Mutating a helical minibinder against transcription elongation factor 1 homolog

The starting design was a 72-residue minibinder that laid two helices against its target, the eukaryotic transcription elongation factor 1 homolog. All structures and binding outcomes described here were computed, not measured.

Target sequence: MGKRKSKRKAPTKAKAVMPLDTQFNCPFCNHERVCEVKMDREKNVGYISCRVCSEDFQTNINYLSEPIDVYSDWVDACEQANNA

Starting design: SPAAMVKIGRAYLMGWQREERRLLAELKAAAGSGDPAAQREIRRLEKLIRLTEKIIRMHKQEIARYEALENQ

Folding the sequences together gives this model.
Amino acid sequence: MGKRKSKRKAPTKAKAVMPLDTQFNCPFCNHERVCEVKMDREKNVGYISCRVCSEDFQTNINYLSEPIDVYSDWVDACEQANNA
Amino acid sequence: SPAAMVKIGRAYLMGWQREERRLLAELKAAAGSGDPAAQREIRRLEKLIRLTEKIIRMHKQEIARYEALENQ
């Protein structure tokens, strides 16, 4: 026996970067990947903002929340405002 | 002008419909891979598709509002 695969270290790519799961299309100005989510896990708040039109939003998060959940809350808030 | 807003809204709607088609193609590829590691990506894509459908509905509603203003 003794077949040991030589791998695998945690794949780290500090700079090839592309936290694509934190960037989203803006529901207001429709530009692609211009909205960035920031998760403040110490305060349990998620923030999202558009670098083009400056619309932003914040919502409460927990330790299981992911960036798409912040975006989902934002889209839901937009939908409620649209129905007003 | 309401007519200008309808034209802009339709362009936005077409862009979001294209995004939905792109997401559906990505979902089909991920689901067809058979890779168990793709399950998180499948769930993410499914959620994005649902959100995109909400955005599409909002644009259709906005277009309809401006079309009604054109008739004044």

The binder's second helix supplied most of the interface. Its Leu48, Leu51, Ile55 and Met58 followed a largely nonpolar strip formed by target Phe24, Pro27, Ile68, Tyr71, Val75 and Cys78. Alongside, binder Arg40, Lys47 and Lys54 formed salt bridges with target Glu66, Asp69 and Asp76, respectively, while binder Gln61 and Arg65 hydrogen-bonded to target Asn82. From the binder's first helix, Tyr12 and Trp16 met the target loop around Asn30. Each trial mutated the best design so far, called the working design.

In trial 1, Tyr12Thr was predicted to leave binding about unchanged, and it was not kept. Tyrosine had rested against target Asn30, which the shorter threonine only grazed, suggesting that the ring contributed little.

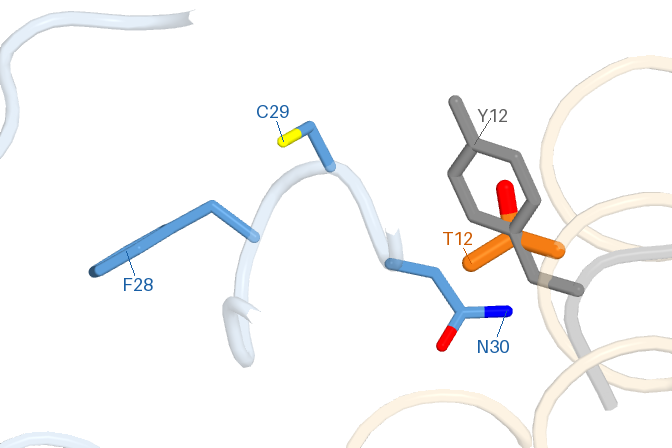
Tyr12Thr near target Phe28, Cys29 and Asn30, with the old side chain in gray, the new one in orange and target residues in blue. In every panel, a dashed line is a polar contact in that particular model; some don't hold up in repeat predictions, and the text doesn't count them.

The Leu51Phe variant of trial 2 was predicted to bind far more weakly than the working design. Leucine had fitted against Tyr71, Ser72 and Val75 on the target helix, whereas the variant could not be placed reliably. A rigid phenyl ring probably needed more room than the facing helices allowed.

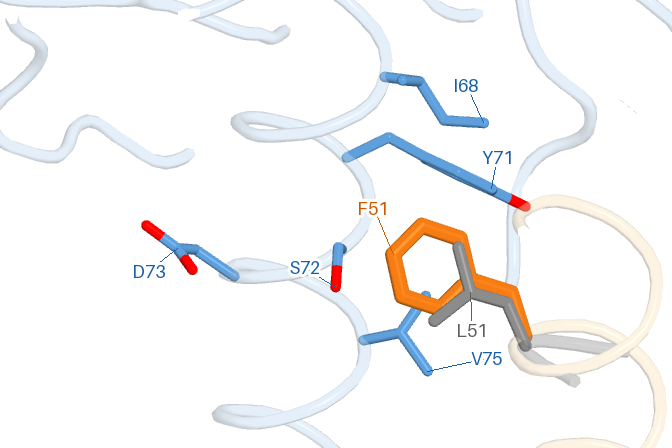
Leu51Phe, overlaid on the earlier design's pose, with target Ile68, Tyr71, Ser72 and Val75.

In trial 3, evaluating Lys47Tyr/Arg65Leu suggested much poorer binding. Binder Lys47 had lain against target Ile68 and paired with Asp69, while binder Arg65 had hydrogen-bonded to target Asn82. No dependable arrangement of the complex emerged. Removing positive charges beside an acidic target helix may have been costly, but neither mutation could be blamed individually.

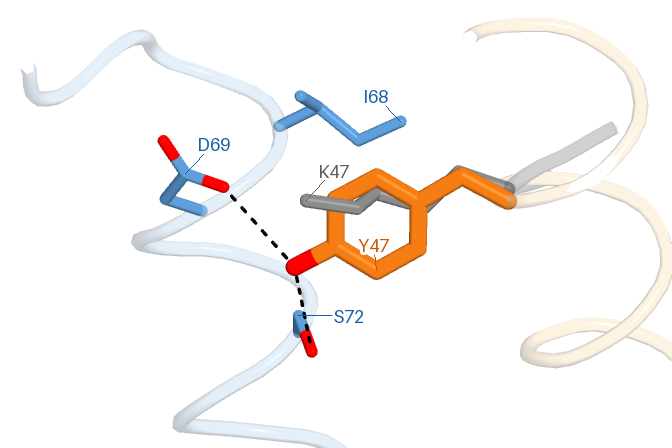
Lys47Tyr beside target Ile68, Asp69 and Ser72.

Relative to the working design, Lys54Arg in trial 4 seemed to disfavor complex formation in the model. Arginine preserved lysine's packing against target Val75 and Glu79 and its salt bridge to Asp76, and even added a bridge to Glu79. These contacts did not explain the decline, and lysine stayed.

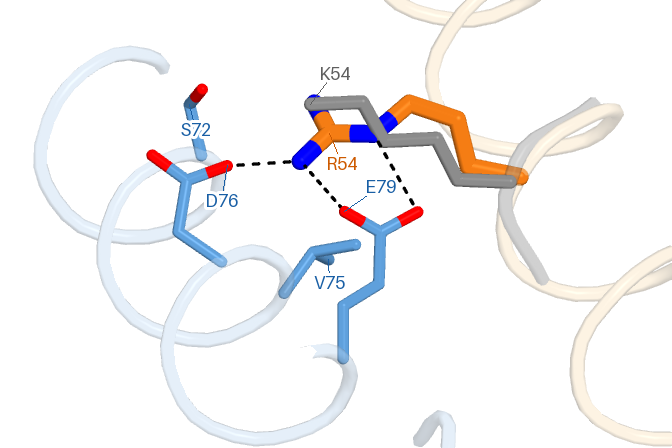
Lys54Arg with target Ser72, Val75, Asp76 and Glu79.

Trial 5 evaluated Trp16Leu, which hurt predicted binding. Tryptophan had covered target Asn25, Cys26 and Asn30 and hydrogen-bonded to Asn30. Leucine reached only Asn30, and its side chain had no hydrogen-bond donor. The lost reach and polar contact apparently outweighed a new contact between binder Tyr12 and target Cys29.

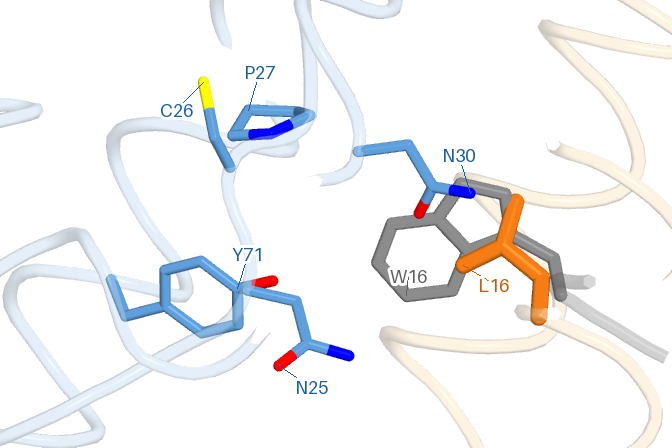
Trp16Leu with target Asn25, Cys26, Pro27 and Asn30.

In trial 6, Met58Gln was predicted to make a far poorer binder than the working design. Methionine had nestled against target Cys78, Glu79 and Asn82, but with glutamine the binder's placement became uncertain. Because the two side chains are similar in length, the likely problem was the cost of stripping water from a polar amide.

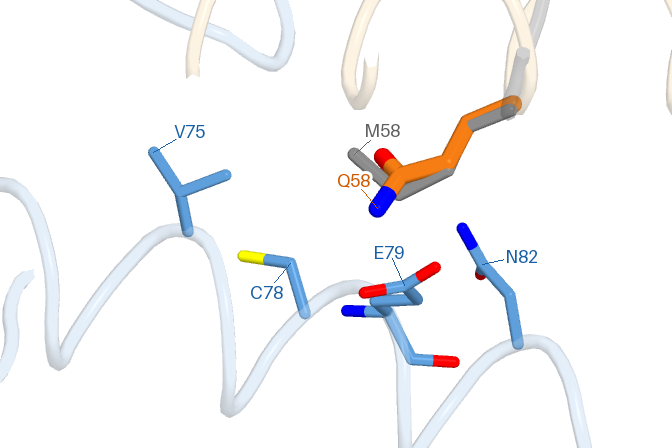
Met58Gln facing target Val75, Cys78, Glu79 and Asn82.

The Glu19Met variant of trial 7 was modelled as a weaker binder than the working design. Glutamate, on the binder's first helix, had sat near the like charge of target Glu32. Methionine removed that apparent repulsion and packed against Glu32, so the contacts offered no clear reason for the loss.

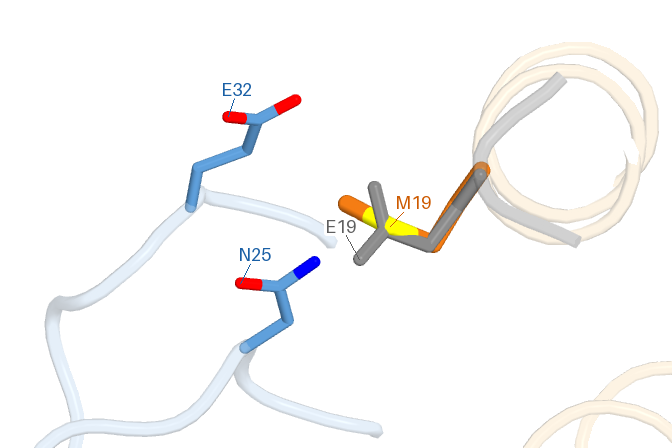
Glu19Met near target Asn25 and Glu32.

In trial 8, calculations on Tyr12Leu/Arg44Phe suggested better binding, and the pair entered the working design. On the binder's second helix, Arg44 had only brushed target Leu20, Asp21 and Ile68, whereas phenylalanine settled against Asp21, Phe24 and Ile68, plausibly extending the hydrophobic interface. Binder residue 12 shifted its contact from target Asn30 to Cys29, and binder His59 gained a hydrogen bond to the backbone of target Pro27. The gain could not be assigned to either mutation alone.

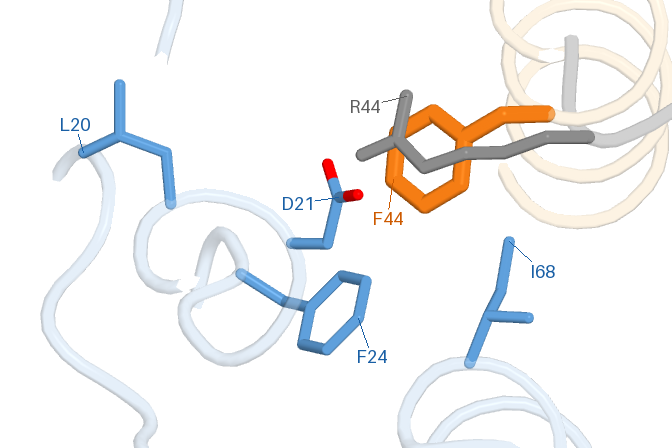
Arg44Phe among target Leu20, Asp21, Phe24 and Ile68.

Relative to this new working design, Trp16Arg in trial 9 seemed to leave modelled complex formation about unaffected, so tryptophan stayed. Arginine maintained the packing against target Pro27 and Asn30 and the hydrogen bond to Asn30, and it bonded to the backbone of target Cys26. Together with the leucine result, this suggested that the position suited a long or broad side chain able to donate a hydrogen bond.

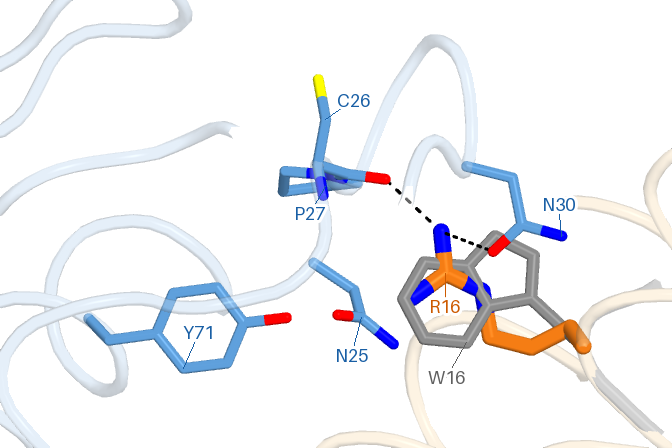
Trp16Arg with target Asn25, Cys26, Pro27 and Asn30.

Trial 10 examined Glu19Ser/Arg65Tyr, which reduced predicted binding. Serine preserved the hydrogen bond that binder Glu19 now made to target Asn25. Tyrosine, however, gave up arginine's hydrogen bonds to target Asn82 and found no lasting partner, and binder Met58 also lost touch with that asparagine. Loosening at this end was a plausible cause, although the serine might have contributed.

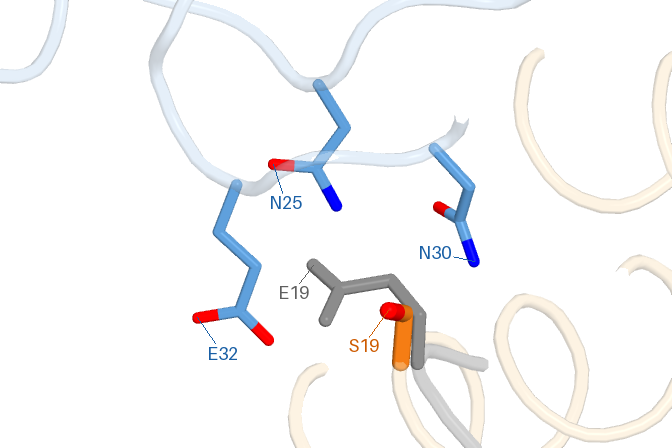
Glu19Ser near target Asn25, Asn30 and Glu32.

In trial 11, Leu48Gln was predicted to leave the binder much poorer than the working design. Leucine had occupied a hydrophobic patch made of target Phe24, Ile68 and Tyr71. Glutamine made only a glancing contact with Ile68, its amide presumably ill suited to such nonpolar surroundings.

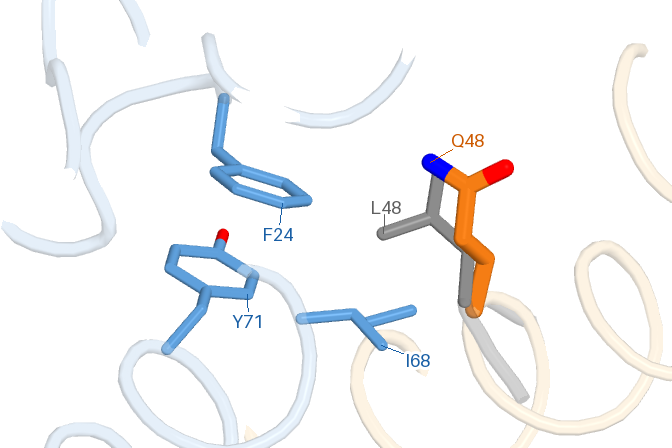
Leu48Gln facing target Phe24, Ile68 and Tyr71.

The Leu48Val variant of trial 12 was computed to bind more weakly than the working design. Valine, though nonpolar, lost target Phe24 and Tyr71 and scarcely reached Ile68. The penalty was smaller than for glutamine, implying that both hydrophobicity and length mattered here. Leucine was retained.

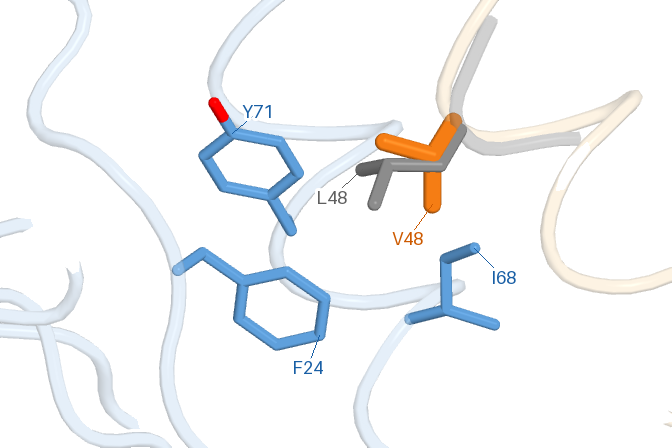
Leu48Val facing target Phe24, Ile68 and Tyr71.

In trial 13, modelling Leu51Ala suggested better binding, and the mutation was carried forward. Alanine gave up leucine's contact with target Ser72 but still met Tyr71 and Val75. Given the large loss with phenylalanine, a reasonable inference was that space here was tight and a methyl group let the helices fit together more easily.

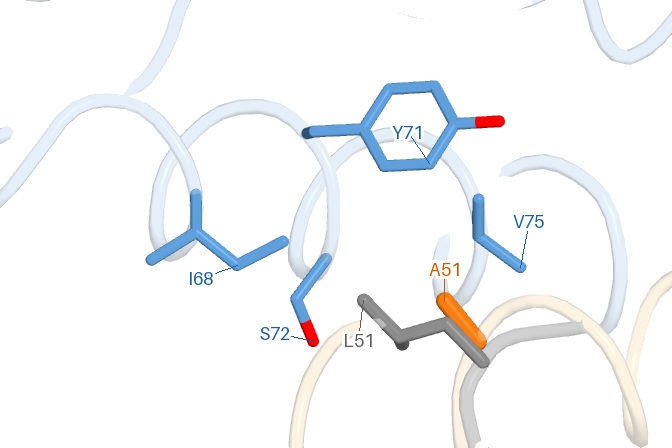
Leu51Ala with target Ile68, Tyr71, Ser72 and Val75.

Relative to the working design, Lys7Arg in trial 14 seemed to have little effect on predicted complex formation, and it was not adopted. Neither side chain engaged the target consistently from this first-helix position, and the charge was conserved.

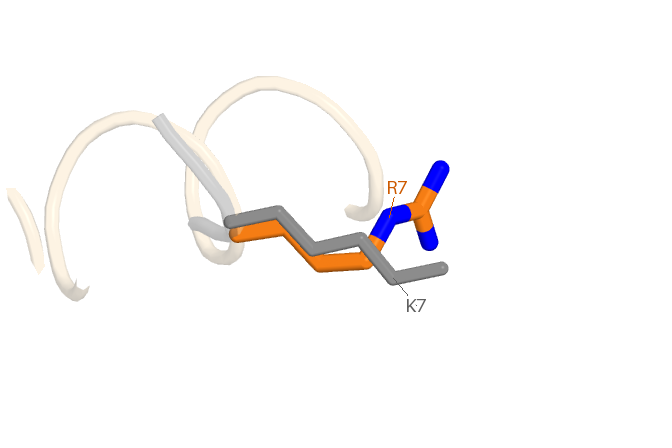
Lys7Arg, with no target residue close enough to be drawn.

Binding was computed in trial 15 for Trp16Ala/Phe44Tyr, which weakened it. Alanine surrendered tryptophan's broad coverage of the target loop and hardly reached Asn30. Tyrosine kept phenylalanine's contact with target Ile68 but left Asp21 and Phe24 for Met18 and Pro19, perhaps to accommodate its hydroxyl. Either change could have caused the decline, and neither was kept.

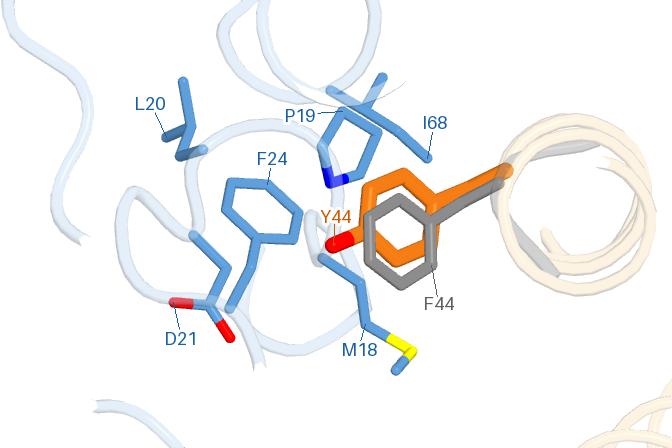
Phe44Tyr among target Met18, Pro19, Asp21, Phe24 and Ile68.

In trial 16, His59Ile was predicted to give a better binder and joined the working design. Histidine, on the second helix, by then only skimmed target Pro27, and isoleucine made no persistent target contact. Elsewhere, binder Leu12 gained packing against target Asn30, while binder Trp16 lost its packing against target Pro27 and Asn30. The contacts did not account for the improvement, which may have been indirect.

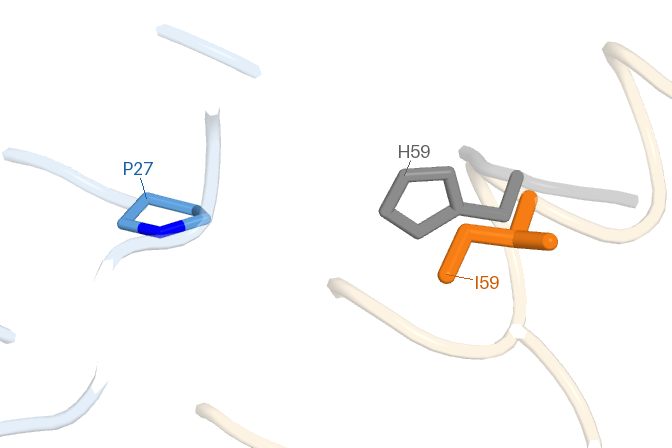
His59Ile near target Pro27.

The Ala51Asp variant of trial 17 was expected to bind more weakly than the working design. Aspartate kept alanine's contacts with target Tyr71 and Val75 and added a hydrogen bond to Ser72, but it brought a negative charge close to target Asp76. Repulsion and the cost of burying a carboxylate probably outweighed the new bond, and alanine stayed.

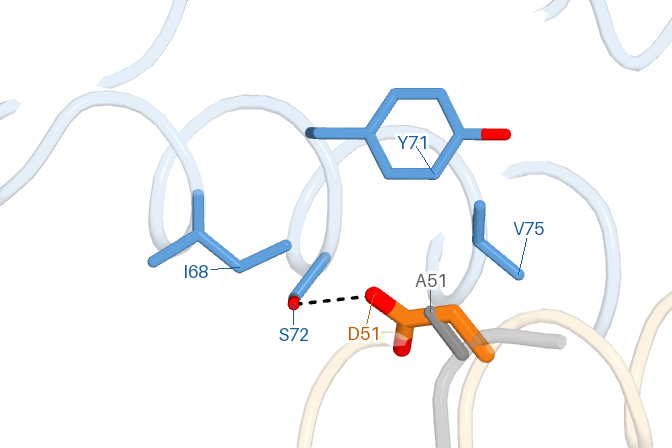
Ala51Asp with target Ile68, Tyr71, Ser72 and Val75.

In trial 18, calculations on Glu41Gln/Phe44Arg suggested poorer binding, and the pair was set aside. Binder residue 41 had no stable target partner in either form. Phenylalanine had lain against target Leu20, Asp21, Phe24 and Ile68, of which arginine retained only Asp21. Lost hydrophobic packing was the likelier cause, consistent with trial 8, although position 44 was never changed alone.

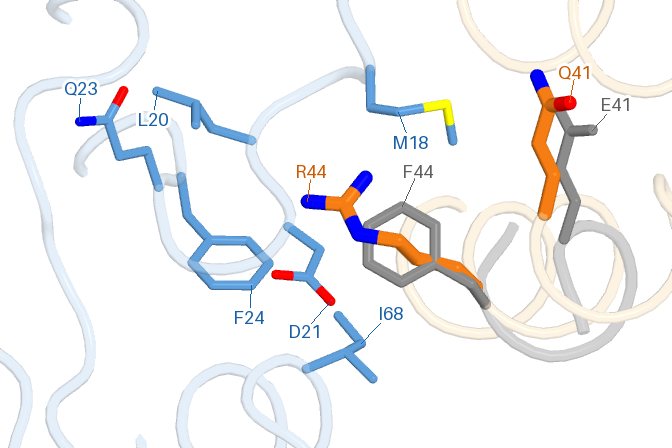
Glu41Gln/Phe44Arg with target Met18, Leu20, Asp21, Phe24 and Ile68.

The best design overall carried Tyr12Leu/Arg44Phe/Leu51Ala/His59Ile. It was predicted to bind far better than the starting design, and its interface was modelled with confidence.

Final design: SPAAMVKIGRALLMGWQREERRLLAELKAAAGSGDPAAQREIRFLEKLIRATEKIIRMIKQEIARYEALENQ

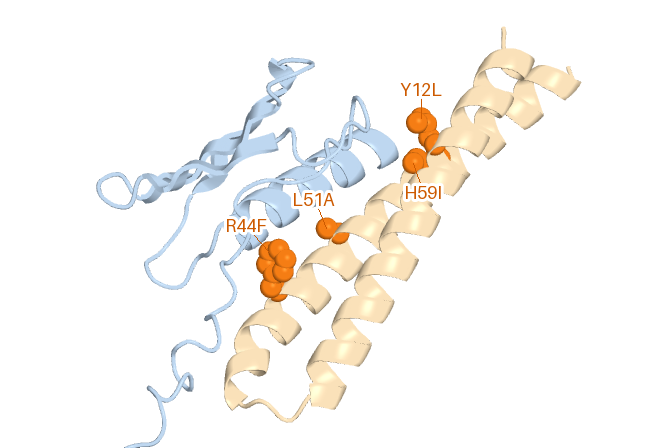
The whole final complex, with the target in pale blue, the binder in pale orange and the side chains that differ from the start as orange spheres.

Taken together, the predictions favored a binder helix whose nonpolar side chains were sized to the target's surface. Binder Leu48 reached target Ile68 and Tyr71, the small Ala51 fitted against target Tyr71 and Val75, and Met58 covered the area around target Cys78. Binder Ile55, never varied, bridged target Pro27 and Val75. Phenylalanine at binder position 44 extended this surface to target Leu20 and Phe24, though its support, like that for binder Leu12, came only from paired mutations. Isoleucine was preferred to histidine at binder position 59 for no evident interfacial reason.

Around this core, the favored design set binder Lys47, Lys54 and Arg57 against target Asp69, Asp76 and Glu79, and binder Gln61 against target Asn82. At binder position 16, a large hydrogen-bond donor, tryptophan or arginine, suited the target loop at Asn30. On the binder, the predictions argued against a bulky ring or negative charge at 51, polar glutamine at 48 or 58, shorter side chains at 16 or 48, and the seemingly attractive substitutions of arginine at 54 and methionine at 19.